User: The target is the YlbF family regulator from Senegalia massiliensis.

Target sequence: MKLLSNSTLDIARELGKTIQDSEEYIEYIKSQEEYYNDSNTMKLKSKLDEKTKLYNKLLVEGQKTDIKNISLEIKELNKKLLKEKKYTNYIKCKSKVEKTIKNVDNILEYYTGISNSKGCNGCKK

Starting minibinder: QSSFFGSRLSREEVEELIRKTMERVGDVDEEAAREVLGDDEVQLALLGMSREEKVAYILILAEDQ

Predicted starting complex, target first:
């Protein structure tokens, strides 16, 4: 072991493999396939994304006349989407994996004293 | 405490989200926003949202107060 960085990266690769082998990750991948293959759920999510983008655009532009209607549509779409088991199962499974990754980040921060990025999985730096 | 939801927003994350929401609008009822964020169904909905979607949704719900 000539380089400290090589030993560290080998441990990181083993951590990644451990996460891939976990029940949480396997359930997440299965839930992702079921969610993406459900056309009704994907249609609802796509429509919600479109309305949310429009809401944000109108808010920036100061257009008040249509914001109330779009707000109601967003609330209704969210209610419908939350009744879709494939959607709620997917976001819950994904959240469990994300929590595990956050816990790993917190451990690294504890031992290094260096604060990791908190929202973008490191992409904001 | 791996709750059934897996990932509720922490207190610090709630306050940061409220702060981001106030930056967008400027005059958000913070107490209404905190009340909205205390709802379990809202927290579940937020799990499926990007940061910008979360801000929009909180604005929408807080305005209903």
């Amino acid at each position: 072991m000539k380089l400290l960085s090589n030993s560290t990266l080998d441990i990181a690769r083993e951590l990644g493999k451990t996460i891939q082998d976990s029940e949480e990750y396997i359930e997440y991948i299965k839930s992702q396939e079921e969610y993406y293959n459900d056309s009704n759920t994907m249609k609802l999510k796509s429509k919600l994304d479109e309305k949310t983008k429009l809401y944000n655009k109108l808010l920036v532009e100061g257009q008040k006349t249509d914001i109330k209607n779009i707000s109601l549509e967003i609330k209704e779409l969210n209610k419908k989407l939350l009744k879709e088991k494939k959607y709620t199962n997917y976001i819950k499974c994904k959240s469990k994996v994300e929590k595990t990754i956050k816990n790993v980040d917190n451990i690294l921060e504890y031992y290094t004293g260096i604060s990791n990025s908190k929202g973008c999985n490191g992409c904001k730096k | 405490q791996s709750s059934f939801f897996g990932s509720r927003l922490s207190r610090e994350e709630v306050e940061e989200l409220i702060r981001k929401t106030m930056e967008r609008v400027g005059d958000v009822d913070e107490e209404a926003a905190r009340e909205v964020l205390g709802d379990d169904e809202v927290q579940l909905a937020l799990l499926g949202m990007s940061r910008e979607e979360k801000v929009a949704y909180i604005l929408i719900l807080a305005e209903d107060q």

Reply: All structures and outcomes here come from prediction, not from measurement.

User: How would binding shift if the binder took on p.Glu53Gln?

Reply: It is predicted to strengthen. Glu53, in the binder's fourth helix, forms a salt bridge with target Lys45 but also lies near the like charge of target Asp49. Gln53 gives up the bridge, hydrogen-bonds to Asp49 and still rests against target Thr52. Relieving the repulsion seems to outweigh the lost bridge. This variant becomes the template.

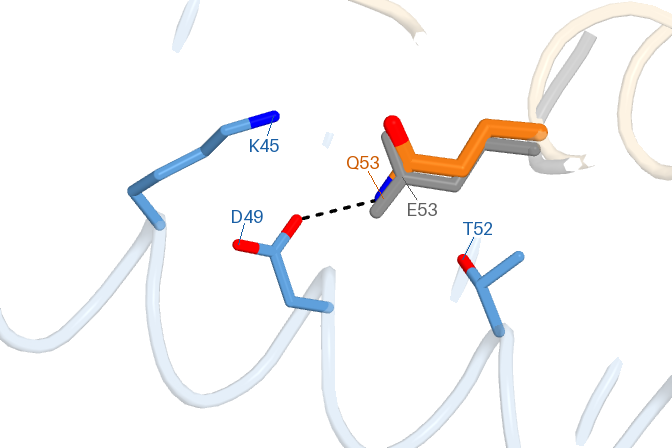
p.Glu53Gln beside target Lys45, Asp49 and Thr52, with the old side chain gray, the new one orange and target residues blue. Dashes in these pictures mark polar contacts in a single prediction; the text goes by what most predictions agree on, which may be fewer bonds.

User: I'm deciding whether to order p.Ser7His. Is it better or worse than the template?

Reply: Neither; predicted binding is about the same. Binder Ser7, in a loop, only grazes target Ser95, while histidine lies against both Ser95 and Lys96. The added contact brings no clear benefit, so serine stays.

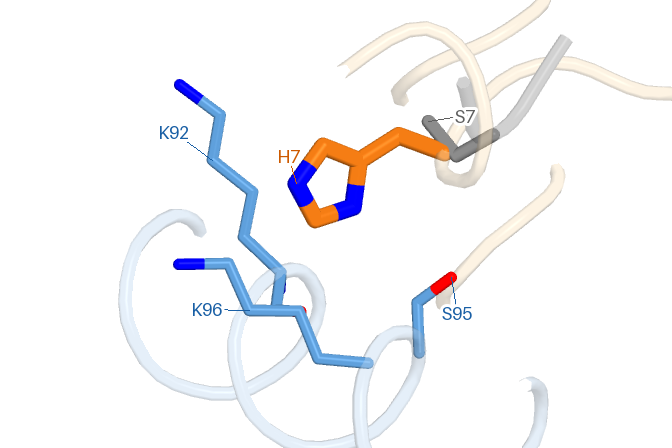
p.Ser7His with target Lys92, Ser95 and Lys96.

User: Does p.Val25Ile + p.Tyr57Phe + p.Ile60Gln compromise recognition?

Reply: Yes, predicted recognition falls sharply, and the variant cannot be placed reliably on the target. In the template, loop residue Val25 brushes target Leu59. From the fourth helix, Tyr57 meets target Ile74 and Asn78, and Ile60 nestles among target Tyr55, Ser71, Ile74 and Lys75. A polar amide in that largely nonpolar niche is a plausible cause, but the three mutations cannot be separated. None is kept.

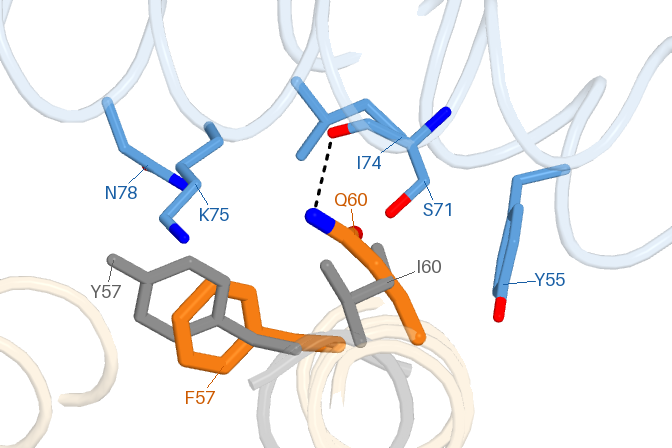
p.Ile60Gln and p.Tyr57Phe with target Tyr55, Ser71, Ile74, Lys75 and Asn78.

User: Does p.Ser3Gln + p.Leu44Phe + p.Glu52Ser cost us anything?

Reply: No, the prediction is a gain. In the binder's third helix, Phe44 keeps leucine's contacts with target Leu82, Ile91 and Lys92 and adds Thr88, suggesting that the ring covers this hydrophobic patch more fully. Loop position 3, previously unengaged, makes a backbone hydrogen bond to Lys92, while position 52 still just skims target Asn56.

Elsewhere, binder Arg24 gains contact with target Leu59, while binder Ala45 and Leu47 draw back from Leu82 and Ser95, respectively. No single mutation can claim the credit, and all three enter the template.

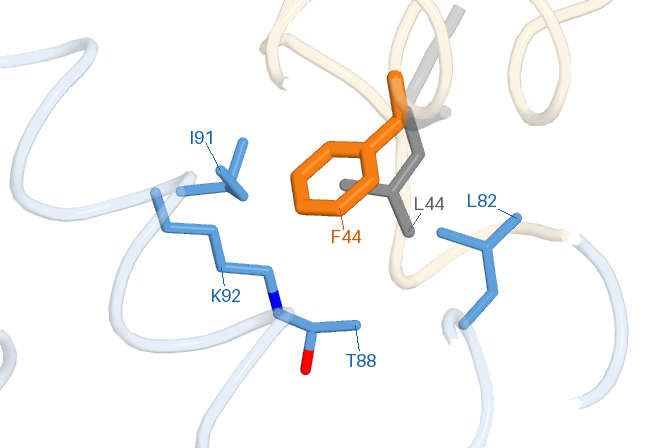
p.Leu44Phe with target Leu82, Thr88, Ile91 and Lys92.

User: What happens to binding with p.Phe44Asp + p.Tyr57Phe + p.Asp64Thr?

Reply: It is expected to weaken greatly, with no dependable model of the complex. Aspartate puts a charge where binder Phe44 covers the hydrophobic patch, position 57 loses its hydroxyl, and threonine cannot reproduce the salt bridge from binder Asp64 to target Lys75. The charge at 44 looks costly, though the blame may be shared. The template stands.

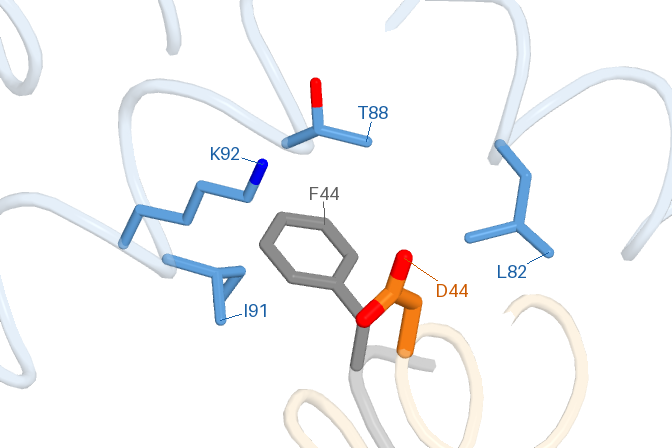
p.Phe44Asp with target Leu82, Thr88, Ile91 and Lys92.

User: Would p.Gln53Tyr bind better or worse?

Reply: Neither, according to the prediction. The binder trades its hydrogen bond to target Asp49 for ring contacts with target Asp49, Thr52 and Lys53. Since glutamine and tyrosine do equally well, avoiding a negative charge here may matter more than that particular bond. Gln53 stays.

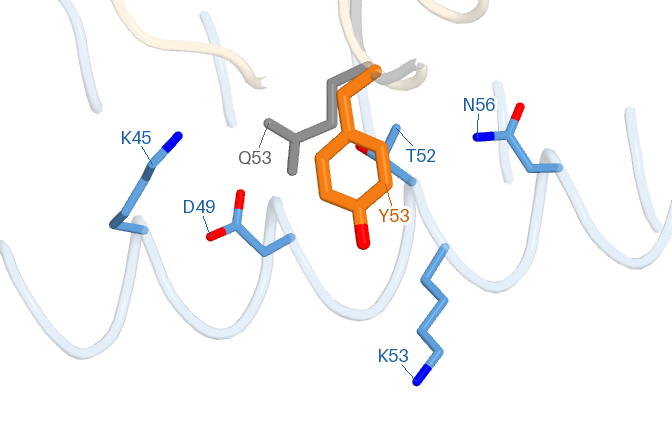
p.Gln53Tyr with target Lys45, Asp49, Thr52, Lys53 and Asn56.

User: Is recognition compromised by p.Phe4Pro + p.Val25Ile + p.Ala56Leu?

Reply: Yes, modelled recognition declines. Binder Phe4, in the opening loop, lightly contacts target Leu82 and Thr88, whereas proline only grazes Lys92. Ile25 loses valine's contact with target Leu59. In the fourth helix, Leu56 keeps alanine's contact with target Tyr55 and adds Asn56. Lost loop contacts or crowding at 56 could each contribute, and the set is dropped.

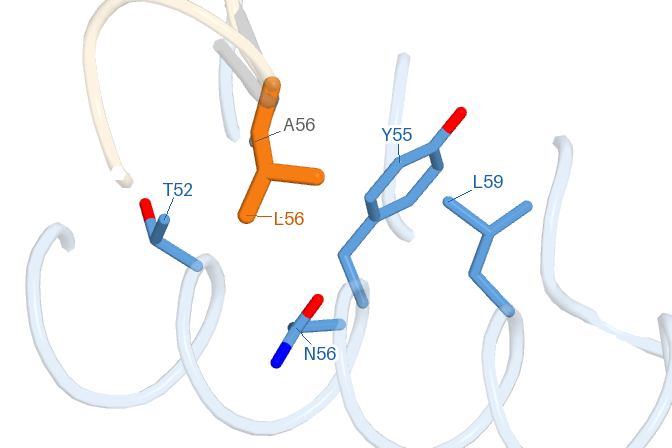
p.Ala56Leu with target Thr52, Tyr55, Asn56 and Leu59.

User: Is there a cost to p.Ala45Val?

Reply: Yes, predicted binding drops. Ala45, in the binder's third helix, just reaches target Asn78 and Leu82, and valine presses against both, so the contacts alone do not explain the loss. A beta-branched side chain may fit poorly here or suit the helix less well. Alanine stays.

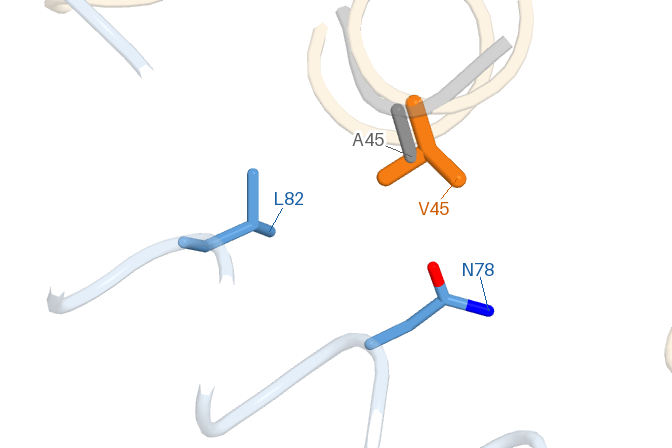
p.Ala45Val with target Asn78 and Leu82.

User: How would binding shift with p.Phe44Met?

Reply: It would likely weaken in the predicted complex. Methionine still reaches target Ile91 and Lys92 but loses Leu82 and Thr88. This lone mutation suggests that hydrophobicity is not enough at binder position 44: a broad ring spans the patch better than a slim, flexible chain. Phe44 remains.

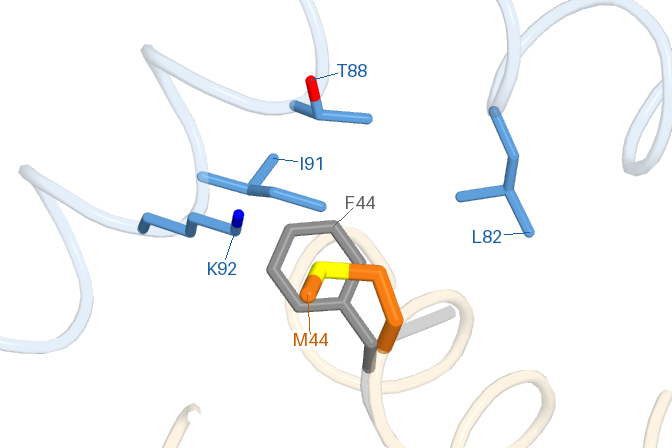
p.Phe44Met with target Leu82, Thr88, Ile91 and Lys92.

User: Suppose I order p.Arg24Leu + p.Ala45Thr + p.Tyr57Phe. Better or worse?

Reply: Worse; computed binding falls. Arg24, in the binder's first helix, hydrogen-bonds to target Asn56 and leans on Leu59, while leucine merely skims those two and Val60. Thr45 gains a hydrogen bond to target Asn78, and Phe57 preserves tyrosine's contacts with Ile74 and Asn78. Threonine is beta-branched like valine, so it may repeat that problem, but this round cannot single it out. The template is unchanged.

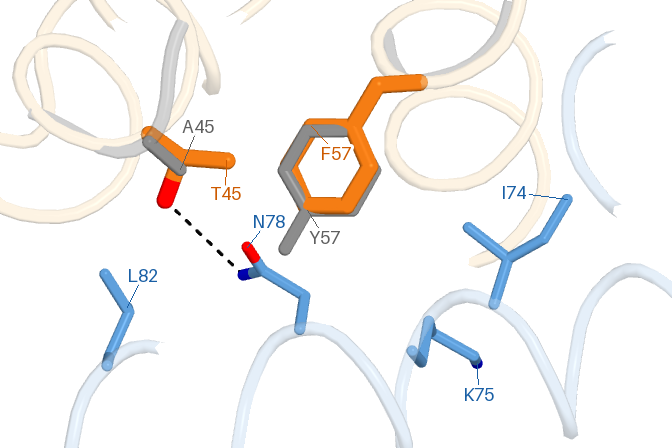
p.Tyr57Phe and p.Ala45Thr with target Ile74, Lys75, Asn78 and Leu82.

User: Does p.Ala56Glu compromise recognition?

Reply: Yes, severely in the prediction, which finds no trustworthy binding arrangement. Binder Ala56 sets its methyl group against target Tyr55. The likely explanation is a snug site with little room for a longer side chain, particularly a charged one that needs water around it. Alanine is retained.

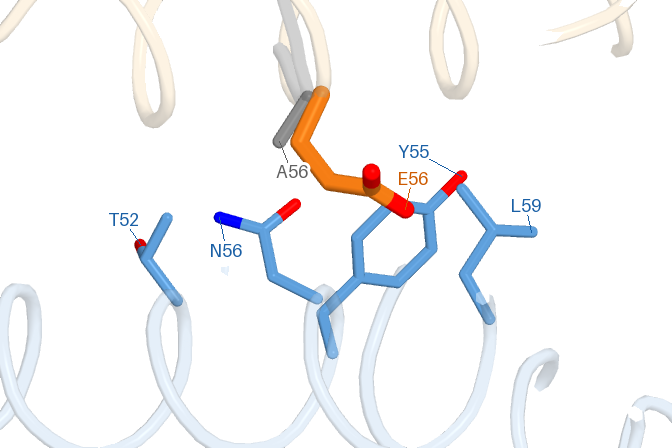
p.Ala56Glu laid onto the earlier design's pose, with target Thr52, Tyr55, Asn56 and Leu59.

User: Do we lose anything with p.Glu12Ala?

Reply: No, predicted binding holds. Position 12, in the binder's first helix, makes no lasting contact with the target as either residue, which fits the lack of effect. The template keeps glutamate.

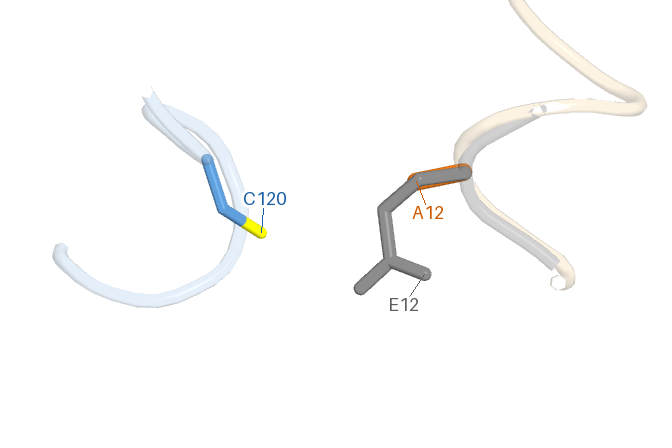
p.Glu12Ala with target Cys120.

User: How would binding respond to p.Ser7Tyr?

Reply: It is predicted to strengthen. In this template, binder Ser7 only brushes target Lys92, whereas tyrosine lies against Lys92 and Ser95. An aromatic ring can pair well with the hydrocarbon stretch of a lysine. Histidine reached Ser95 and Lys96 on an earlier template without benefit, so engaging Lys92 may be the difference. Tyr7 joins the template.

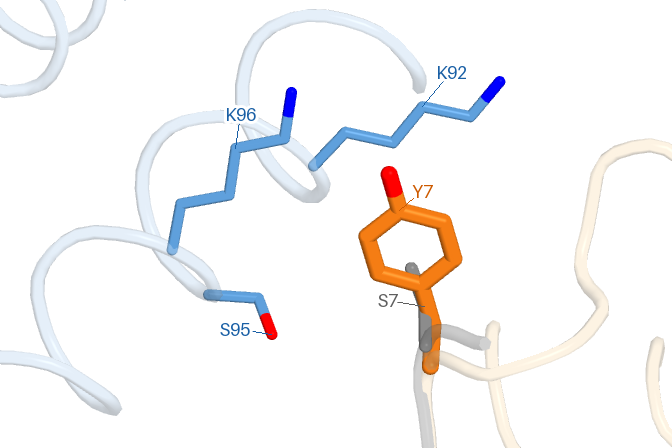
p.Ser7Tyr with target Lys92, Ser95 and Lys96.

User: If I order p.Ser52Gly, should I expect better or worse binding?

Reply: Expect about the same. Both residues, in the binder's fourth helix, make only glancing contact with target Asn56, so the hydroxyl appears to contribute little. Serine stays.

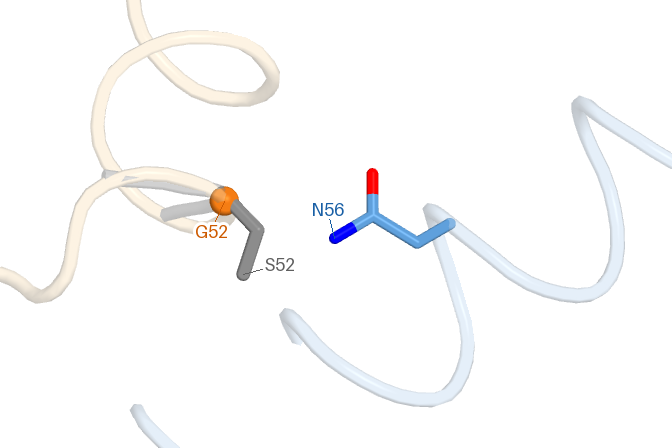
p.Ser52Gly with target Asn56.

User: Does recognition suffer with p.Gln3Glu?

Reply: No, predicted recognition is essentially unaffected. Binder Gln3 now has only slight contact with target Lys92, and glutamate forms a salt bridge with it. Near a flexible chain end, water may compete well enough to cancel the benefit. Gln3 is kept.

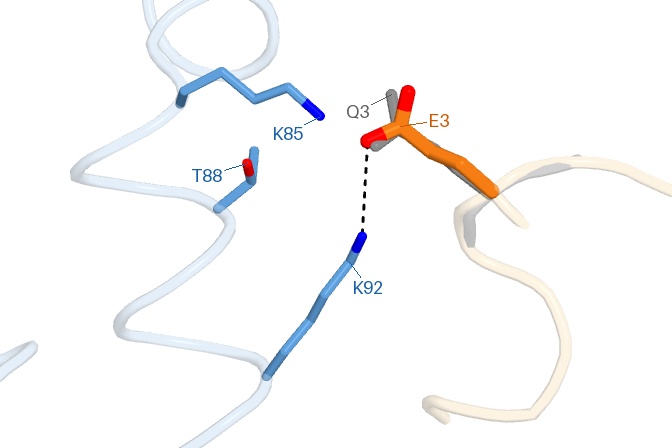
p.Gln3Glu with target Lys85, Thr88 and Lys92.

User: Would p.Gly6Ser + p.Phe44Gln + p.Asp64Glu cost any binding?

Reply: Yes, the predicted loss is large. Binder Gly6 makes a backbone hydrogen bond to target Lys99, which serine merely grazes. Gln44 retains only Leu82 of phenylalanine's four target partners. Glu64 keeps the salt bridge to target Lys75 and also lies along its side chain, and binder Tyr7 picks up target Lys96. Uncovering the hydrophobic patch would fit the methionine result, though the lost backbone bond could matter too. Nothing carries forward.

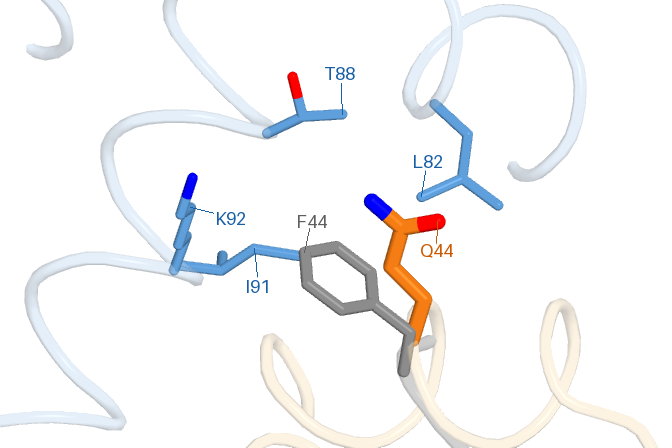
p.Phe44Gln with target Leu82, Thr88, Ile91 and Lys92.

User: Which way would binding move with p.Ser52Gln + p.Ala56Asn + p.Asp64Glu?

Reply: It is expected to weaken. All three sit in the binder's fourth helix: Gln52 makes fuller contact with target Asn56, binder Asn56 still meets target Tyr55, and Glu64 retains the bridge to target Lys75. No lost contact accounts for the drop. Every variant with a larger residue at binder position 56 fares worse, which points to crowding without isolating it here. The template stays.

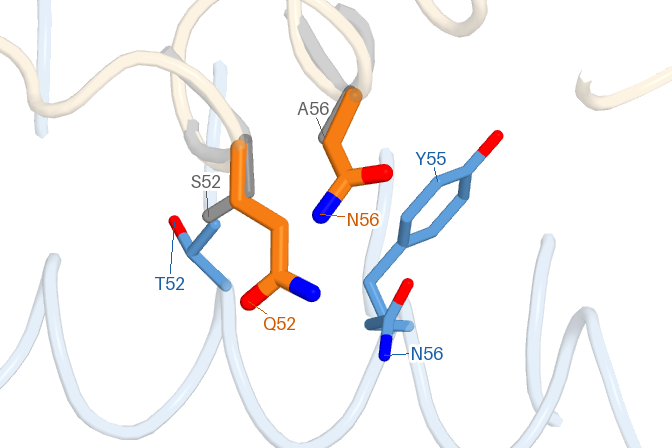
p.Ala56Asn and p.Ser52Gln with target Thr52, Tyr55 and Asn56.

User: Would an order of p.Gln3Glu + p.Arg24Ala + p.Ala33Val get me a better or worse binder?

Reply: Neither; modelled binding is about level. Glu3 again bridges to target Lys92, Ala24 gives up arginine's contacts with target Asn56 and Leu59, and position 33, in the binder's second helix, stays out of contact. Arg24 therefore seems dispensable, unless the other mutations offset its loss. These mutations are not adopted.

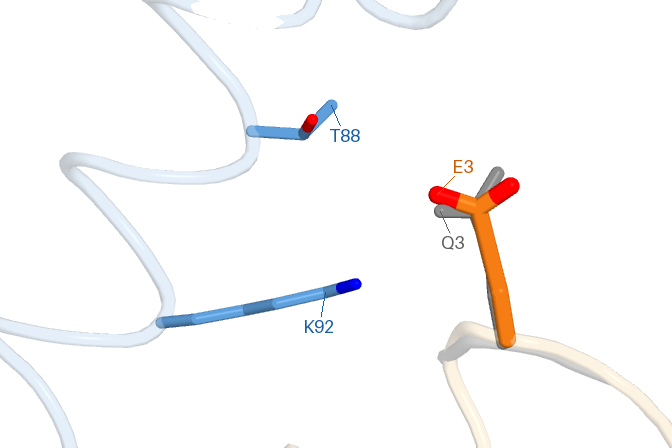
p.Gln3Glu with target Thr88 and Lys92.

User: Which design comes out best, and what does this target want from a binder?

Reply: The best carries p.Ser3Gln + p.Ser7Tyr + p.Leu44Phe + p.Glu52Ser + p.Glu53Gln. It is predicted to bind far better than the starting design, with a confidently modelled interface.

Final sequence: QSQFFGYRLSREEVEELIRKTMERVGDVDEEAAREVLGDDEVQFALLGMSRSQKVAYILILAEDQ

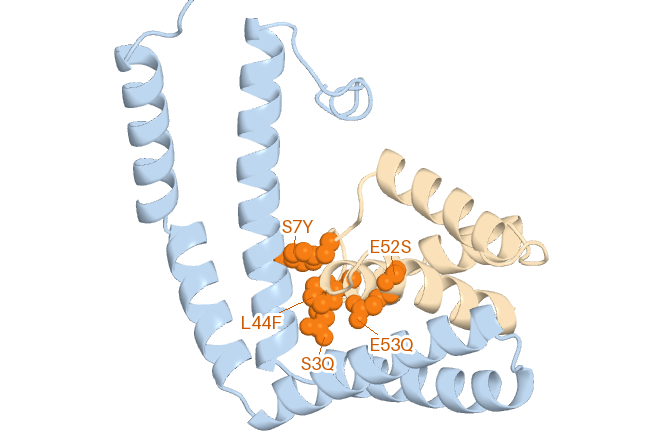
The final complex, with the target pale blue, the binder pale orange and side chains that differ from the start as orange spheres.

The predictions favor a broad aromatic ring at binder position 44, covering target Leu82, Thr88, Ile91 and Lys92, and tyrosine at 7 against target Lys92 and Ser95. They favor an uncharged residue at 53, beside target Asp49, and small alanines at 45 and at 56, the latter facing target Tyr55.

The best model also has binder Ile60 and Tyr57 around target Ile74, Asp64 paired with target Lys75, and backbone hydrogen bonds from Gly6 and Gly48 to target Lys99 and Lys45. These seem worth preserving, though none is tested alone. Binder positions 3, 12 and 52 look more forgiving.

The predictions argue against slim or polar side chains at 44, beta-branching at 45, bulk or negative charge at 56, an acid at 53 and, less certainly, a polar residue at 60.